A helical minibinder for a phasin domain-containing protein

A lone tryptophan lies near one end of a helical site lined with phenylalanines, leucines and methionines. The site belongs to the target, a phasin domain-containing protein from Xanthomonadales, whose sequence here may represent a single domain. All structures and binding effects described below are inferred by computation, not observed.

Target sequence: MFEQYSNPFASMTQNFAATTLKANNLAFQNFERVMGLQLKTFQDTLNATVAFMGEAAEVRDMDGAKAIWPKGVALVKESTETLYSTGQEVLGSTLKTSEAIGQIYKSQFEDAGHSVVKTASKAAKAK

Starting binder: GKKKKLKKMAKELLNKTTTTVSKVIRRIDDDDDNGEFMYIVLIILNILANQLRNTLFALEAMED

Predicted starting complex, target first:
């Protein structure tokens, strides 16, 4: 009698654990993608900053300073635009991942509900 | 795999950023007329270094 009762709950526990592992894998993949996007943005910004530093270091008079100023402004503008673009990609990727995880748990909840009804019918029938 | 590559990239970028900060500080000290531009560079590099340290911390937190 008790053997029938415990098997359906063991199956539900294994299915929930498998679904949670799938969801964690999706979240981990998104984390890796986000870190890669951030590191690429940091690399591009660093390279642009170092390039500006090299040009600024060659400035020796006010005429050179006037020539380098627009490049400094461009550095700040381009870095801000890149940060904004990266932020939008991170948000989009995270929303997409969140939707996929939500759908996986929605499907698990529906499957668990059917399994509980099936088990209850089987147990009633066995009596 | 990918996590190890990401950590290596973050460490390389942090090391390069930190080294560049040292170069900027030396140029500010050398009576250079372009110290104003070096201050802008220093601000950007400090922000990058902080973000790289945060990224390394997050990558380490995802280890076993």
């Amino acid at each position: 009698m008790f053997e029938q009762y415990s098997n359906p709950f063991a199956s539900m526990t294994q299915n929930f654990a498998a679904t949670t592992l799938k969801a964690n894998n999706l979240a981990f993949q998104n984390f890796e993608r986000v870190m890669g996007l951030q590191l690429k943005t940091f690399q591009d910004t660093l390279n642009a900053t170092v390039a500006f530093m090299g040009e600024a270091a060659e400035v020796r008079d006010m005429d050179g300073a006037k020539a380098i100023w627009p490049k400094g402004v461009a550095l700040v503008k381009e870095s801000t635009e890149t940060l904004y673009s990266t932020g939008q990609e991170v948000l989009g990727s995270t929303l997409k991942t969140s939707e996929a995880i939500g759908q996986i748990y929605k499907s698990q909840f529906e499957d668990a509900g059917h399994s509980v009804v099936k088990t209850a019918s089987k147990a009633a029938k066995a009596k | 795999g990918k996590k190890k590559k990401l950590k290596k990239m973050a460490k390389e970028l942090l090391n390069k950023t930190t080294t560049t900060v040292s170069k900027v500080i030396r140029r500010i000290d050398d009576d250079d007329d372009n110290g104003e531009f070096m201050y802008i560079v220093l601000i950007i590099l400090n922000i990058l270094a902080n973000q790289l340290r945060n990224t390394l911390f997050a990558l380490e937190a995802m280890e076993d």

The 64-residue binder lays two helices along the site, the second running from the target's Trp69 past Met53 and Phe42 to Phe28. Each trial mutates the incumbent, the best design so far. Mutated residues always belong to the binder, and the residues they touch to the target.

Trial 1. Lys23 to Tyr and Arg27 to Lys accompany Leu48 to Met and Gln51 to Asp. Leu48 rests on target Phe42, Thr45 and Leu46, and Gln51 on Phe42; Arg27 grazes Met53 and Ala57, while Lys23 has no stable partner. The variant is expected to be a far weaker binder, with no reliable pose. Aspartate's short, charged side chain may sit poorly against the aromatic ring.

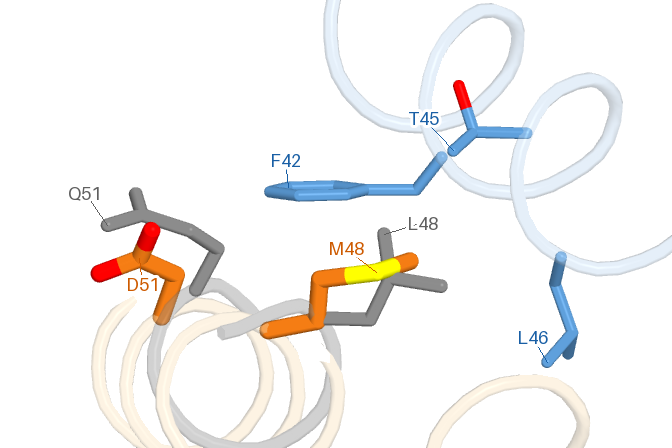
Leu48 to Met and Gln51 to Asp beside target Phe42, Thr45 and Leu46, with old side chains gray, new ones orange and target residues blue. Each close-up shows one of several predicted models, with close polar atoms joined by dashes; the description keeps to bonds found in a majority of the models.

Trial 2. The mutations are Glu36 to Leu, Phe37 to Tyr and Leu59 to Ala. Glu36 lacks a steady contact, Phe37 nestles among target Phe52, Ala65, Ile68 and Trp69, and Leu59 meets Met35. A much weaker binder is expected, and its placement is uncertain. Burying a hydroxyl or trimming the leucine could each be costly.

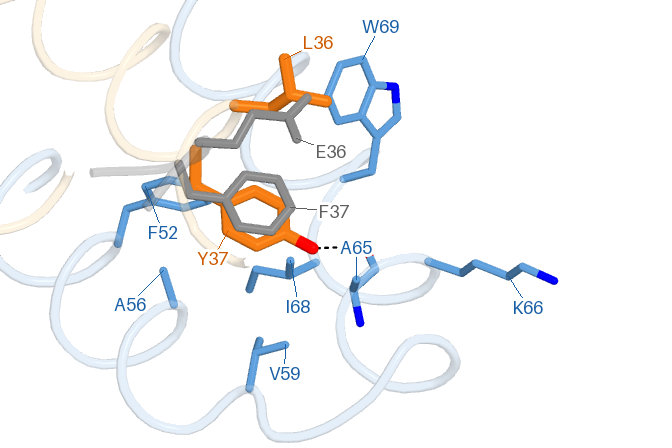
Phe37 to Tyr and Glu36 to Leu near target Phe52, Ile68 and Trp69.

Trial 3. Arg27, at the edge of target Met53 and Ala57, changes to Lys, as does Leu45, which lies on Thr49. This pair is expected to make a far weaker binder, without a dependable pose. A charge within the nonpolar face at position 45 is the likelier cause.

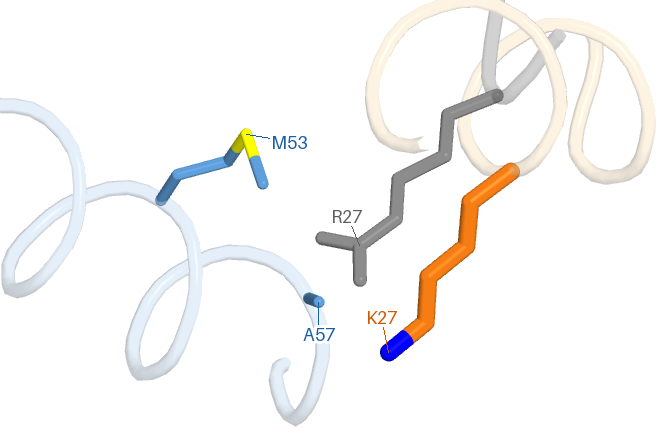
Arg27 to Lys, overlaid on the incumbent's pose, near target Met53 and Ala57.

Trial 4. Asp32 to Leu alters a loop residue without steady contacts. Val41 to Pro, Leu45 to Phe and Ala58 to Val replace residues touching, respectively, target Thr49 and Phe52, Thr49 alone, and Phe31. Expected binding is about unchanged, so the starting design remains the incumbent. Pro41 adds Met53 and Phe45 adds Leu46, Val50 and Met53, but binder Leu59 loses Met35. The extra packing may be offset by proline straining the helix.

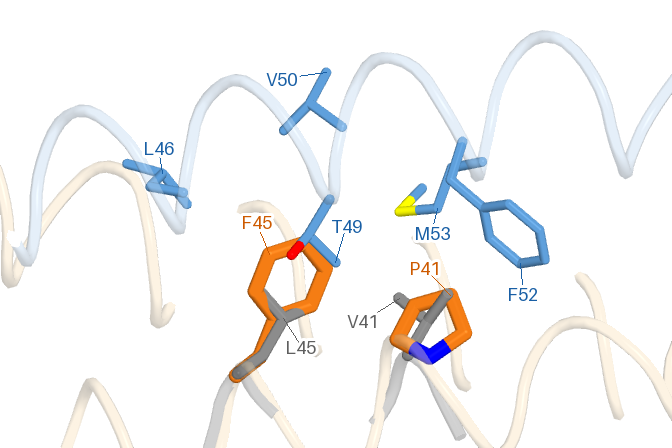
Val41 to Pro and Leu45 to Phe near target Thr49, Phe52 and Met53.

Trial 5. Leu13 to Thr changes a contact with target Gln43, and Leu48 to Ile changes one with Phe42, Thr45 and Leu46. The result is expected to be a much weaker binder, and no clear pose emerges. Both replacements branch close to the backbone, which may impair helix formation and fit.

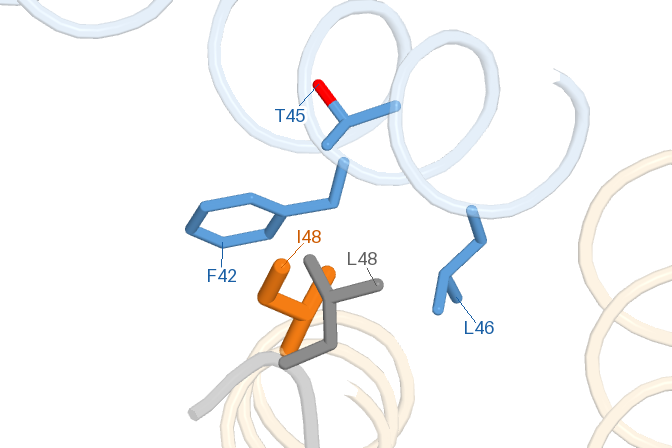
Leu48 to Ile beside target Phe42, Thr45 and Leu46.

Trial 6. Leu48 to Asn and Leu52 to Gly replace two leucines that share target Phe42. A far weaker binder is expected, with its position unresolved. The pair probably strips nonpolar cover from the ring, and glycine may also loosen the helix.

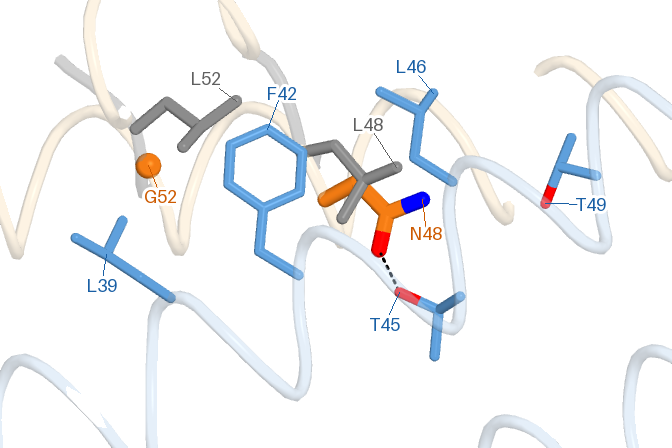
Leu48 to Asn and Leu52 to Gly around target Phe42 and Leu46.

Trial 7. Met9, on target Leu39 and Gln43, changes to Glu, and Met38, on Met53 and Ala56, to Phe. Ile40 to Leu and Asp64 to Asn affect residues without stable contacts. Together they are expected to give a much weaker binder, lacking a trustworthy pose. A carboxylate against Leu39 is one plausible liability.

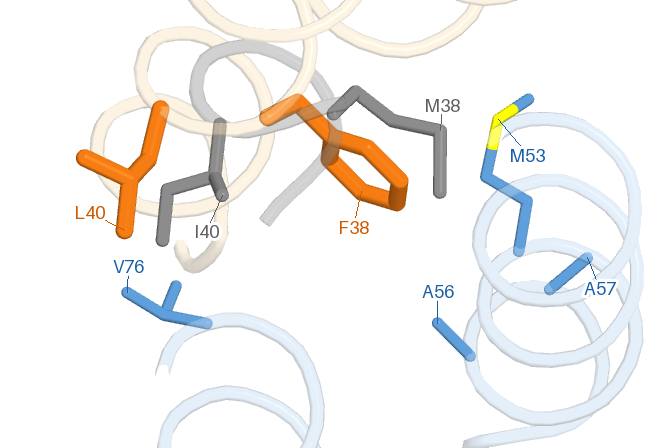
Met38 to Phe and Ile40 to Leu near target Met53, Ala56 and Val76.

Trial 8. This variant combines Ala10 to Leu, Asn34 to Gln, Met38 to Lys and Ile44 to Ala. Ala10 touches target Leu39, Asn34 hydrogen-bonds to the Ala56 backbone, Met38 covers Met53 and Ala56, and Ile44 brushes Thr45, Thr49 and Leu75. It is expected to be a far weaker binder and cannot be placed reliably. Crowding, a displaced hydrogen bond or a buried charge could each contribute.

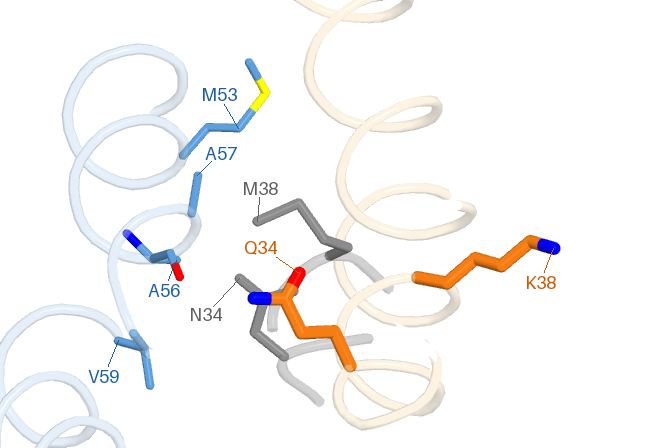
Asn34 to Gln and Met38 to Lys, overlaid on the incumbent's pose, near target Met53 and Ala56.

Trial 9. Asp32 to His, away from steady contact, joins Ile44 to Leu, near target Thr45, Thr49 and Leu75, and Leu45 to Asn, on Thr49. The expectation is a much weaker binder with no settled pose. Since Lys and Asn at position 45 both accompany losses while Phe is tolerated, it probably needs a hydrophobic residue.

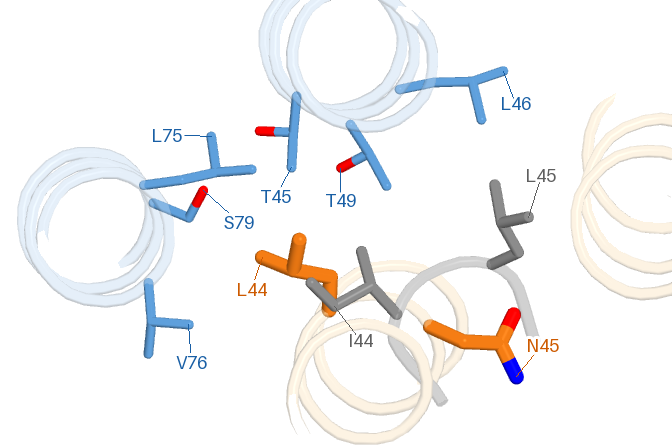
Ile44 to Leu and Leu45 to Asn near target Thr45, Thr49 and Leu75.

Trial 10. Asp33 to Pro, at a loop position without a steady partner, comes with Phe37 to Leu, Leu52 to Thr and Thr55 to Val. Phe37 occupies the patch around target Trp69, Leu52 touches Phe42, and Thr55 touches Leu39. The variant is expected to be a stronger binder and becomes the incumbent, carrying all four mutations forward. Val55 spans Met35, Gln38 and Leu39, whereas Leu37 retains only Ile68 and Trp69, and Thr52 merely skims Leu39 and Phe42. Binder Leu13 gains Phe42 and Ile40 gains Trp69, while Met38 loses Met53. Exchanging a hydroxyl for a methyl at position 55 plausibly suits its greasy surroundings, though no mutation is isolated.

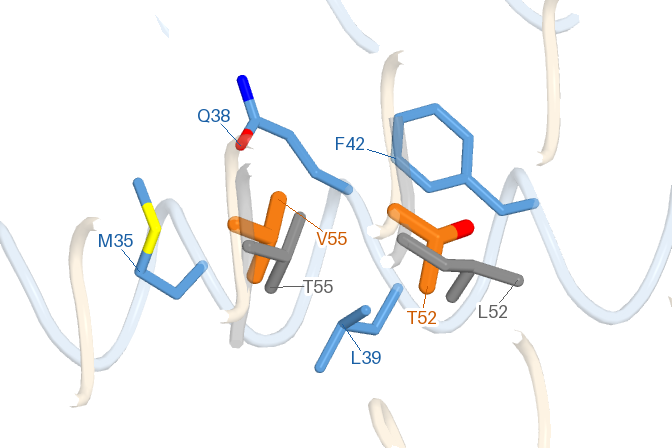
Thr55 to Val and Leu52 to Thr near target Met35, Gln38, Leu39 and Phe42.

Trial 11. Met9 to Val, Thr20 to Gly, Leu37 to Phe and Gln51 to Val alter contacts with, in turn, target Leu39 and Gln43, Met53, Ile68 and Trp69, and Phe42. A far weaker binder is expected, with no convincing pose. Phe37 was accommodated in the starting design, so the shortened side chains or glycine's flexibility seem likelier causes.

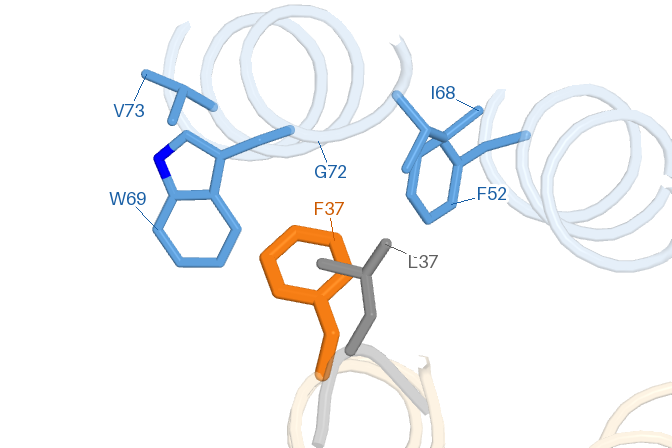
Leu37 to Phe near target Phe52, Ile68 and Trp69.

Trial 12. Leu13, now against target Phe42, Gln43 and Leu46, changes to Tyr, and Leu37, against Ile68 and Trp69, to Ile. The design is expected to be a much weaker binder, its placement doubtful. With both Thr and Tyr appearing in losses, position 13 may depend on leucine's shape.

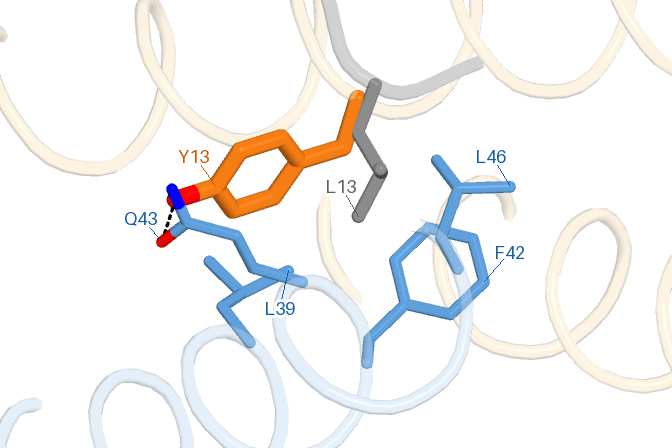
Leu13 to Tyr beside target Phe42, Gln43 and Leu46.

Trial 13. Gln51 on target Phe42 and Ala58 on Phe31 both change to Ile. These mutations are expected to yield a far weaker binder, without a credible pose. Position 58 tolerated valine, but isoleucine may overfill it; alternatively, position 51 may disfavor wholly nonpolar residues.

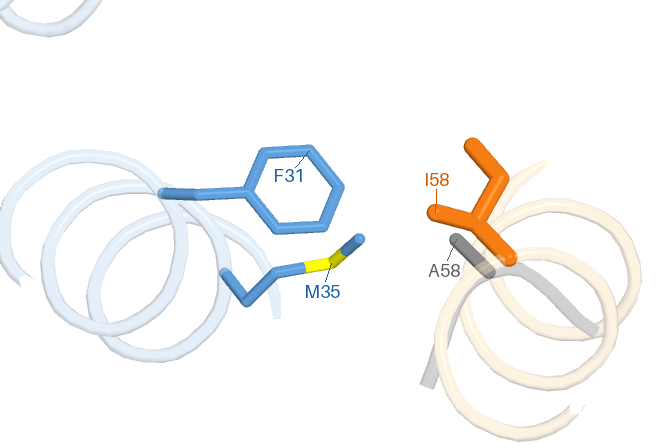
Ala58 to Ile beside target Phe31 and Met35.

Trial 14. The mutations are Met9 to Gln, Ile44 to Val, Val55 to Thr and Ala58 to Ser. Met9 contacts target Leu39 and Gln43, Ile44 contacts Leu75, Val55 spans Met35, Gln38 and Leu39, and Ala58 meets Phe31. A much weaker binder is expected, and the pose is indeterminate. Three replacements bring polar groups to largely nonpolar surfaces, probably making burial more costly.

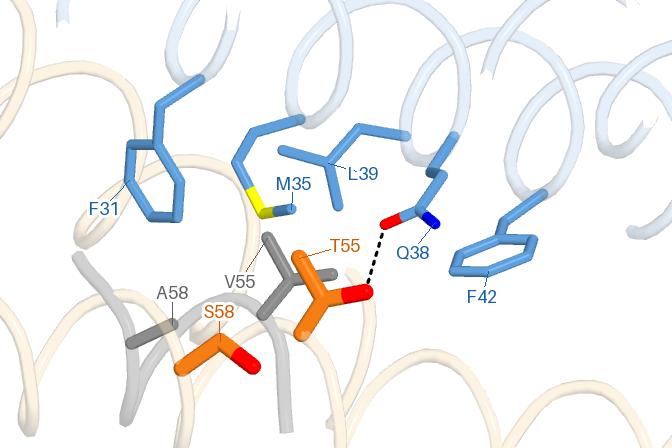
Val55 to Thr and Ala58 to Ser near target Phe31, Met35 and Leu39.

Trial 15. Thr20, touching target Met53, changes to Ala, and Gln51, touching Phe42, to Arg. This design is expected to be a stronger binder, and it takes over as incumbent with both mutations. Each position keeps its partner, while binder Glu36 replaces Ile40 against Trp69, so the contacts explain little. Alanine may steady the helix, and arginine may lay its long chain and cationic tip against the ring.

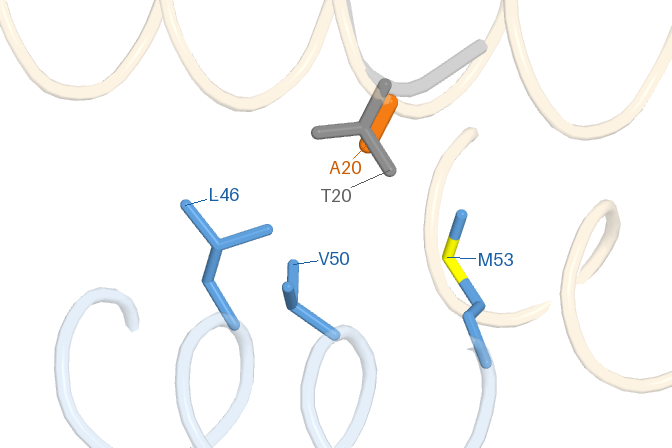
Thr20 to Ala near target Leu46, Val50 and Met53.

Trial 16. Arg27 to Trp, Leu37 to His and Leu48 to Arg are combined. Arg27 hydrogen-bonds to the target's Met53 backbone and touches Ala57, Leu37 meets Phe52 and Trp69, and Leu48 covers Phe42, Thr45 and Leu46. The expected outcome is a far weaker binder with no secure pose. Losing the hydrogen bond and putting polar groups into two hydrophobic patches could both matter.

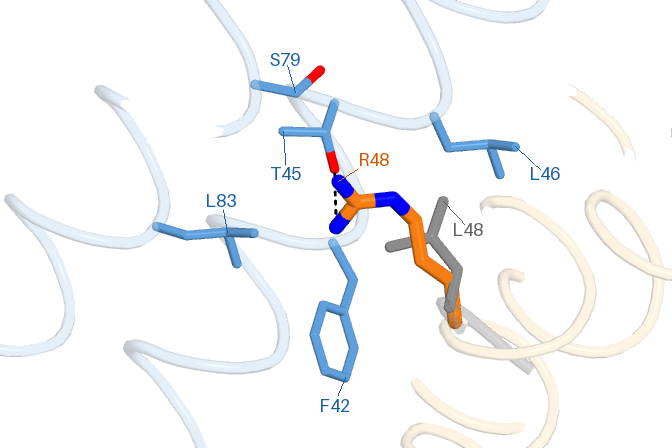
Leu48 to Arg beside target Phe42, Thr45 and Leu46.

Trial 17. Ile44, on target Leu75, changes to Met, and Arg51, on Phe42, to Phe. The variant is expected to be a much weaker binder. Met44 shifts to Val76 and Phe51 still meets Phe42, which hardly explains so large a loss. Val, Ile and Phe at position 51 all accompany losses, as does Asp, suggesting a preference for a long chain with a polar end.

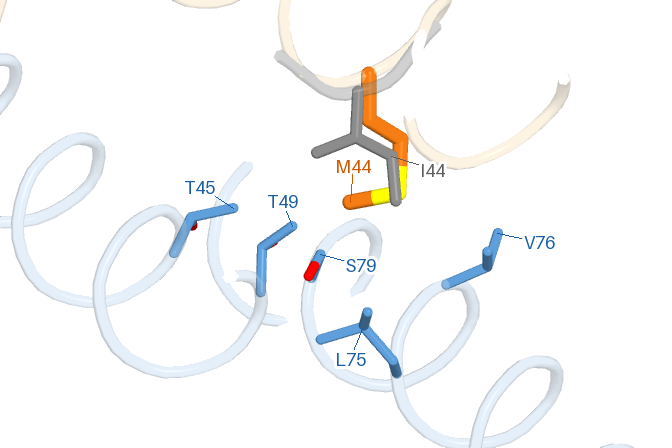
Ile44 to Met near target Leu75 and Val76.

Trial 18. Lys3 to Met, Met38 to Phe and Val41 to Ala come together. Lys3 grazes target Glu32, Met38 only skirts Phe52 and Ala56, and Val41 rests on Phe52 and Met53. A stronger binder is expected, and all three mutations pass into the new incumbent. Met3 reaches Phe28, Phe31 and Glu32, Phe38 covers Met53, Ala56 and Ala57, and Ala41 keeps Met53. Binder Asn34 gains a hydrogen bond to the Val59 backbone, Leu37 gains Ala56 and Ile40 regains Trp69, while Ala20 loses Met53. The smaller residue at 41 may make room for Phe38 one turn away, room possibly lacking in trial 7.

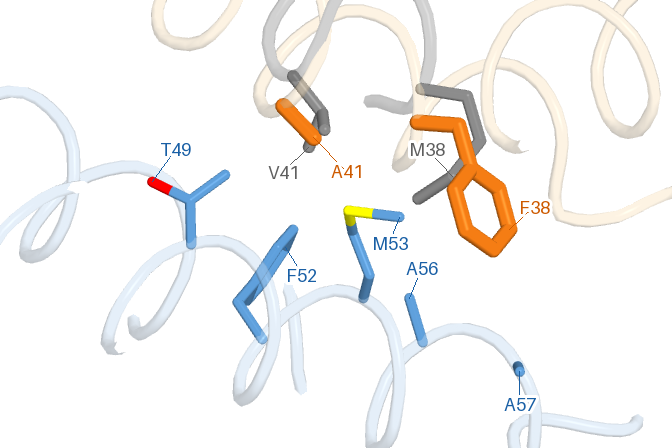
Met38 to Phe and Val41 to Ala near target Met53, Ala56 and Ala57.

Trial 19. Thr17 to Val and Lys23 to Phe replace residues lightly touching target Leu46 and Met53, respectively. The variant is expected to be neither a stronger nor a weaker binder to any real extent, and the incumbent stands. Both new residues pack against those partners, binder Ala20 recovers Met53, and Arg27 hydrogen-bonds to the Ala57 backbone. These peripheral contacts apparently add little.

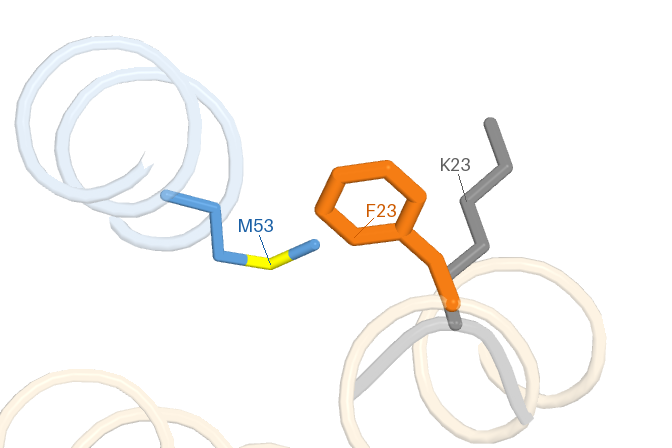
Lys23 to Phe beside target Met53.

The best design is that of trial 18, which combines the mutations of trials 10, 15 and 18. It has a confidently modelled interface and is expected to be a far stronger binder than the starting design.

Final binder: GKMKKLKKMAKELLNKTTTAVSKVIRRIDDDDPNGELFYIALIILNILANRTRNVLFALEAMED

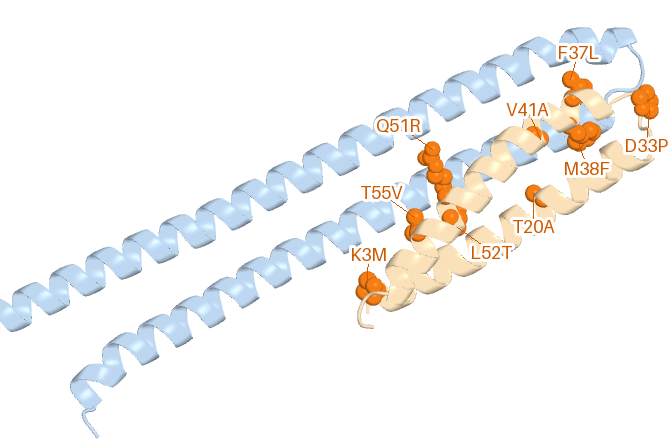
The final complex, with the target pale blue, the binder pale orange and side chains that differ from the start as orange spheres.

The predictions favor a continuous nonpolar face, although grouped mutations leave individual contributions uncertain. At one end, binder Met3, Ala58, Leu59 and Met62 surround target Phe31, while Met9 and Val55 cover Leu39. Centrally, binder Leu13 and Leu48 pack on target Phe42 and Leu46, with Arg51 alongside and a hydrophobic residue at 45 over Thr49. Further along, binder Phe38 paired with a small Ala41 covers target Met53, Leu37 and Ile40 meet Trp69, Ile44 reaches Leu75 and Val76, and Asn34 hydrogen-bonds to the target backbone.

The predictions disfavor polar replacements at binder positions 9, 37, 45, 48 and 55, glycine within the helices, and acidic or wholly nonpolar residues at 51. Shape appears to matter as well as hydrophobicity, since every variant replacing Met9, Leu13, Ile44 or Leu48, even conservatively, is expected to be a much weaker binder.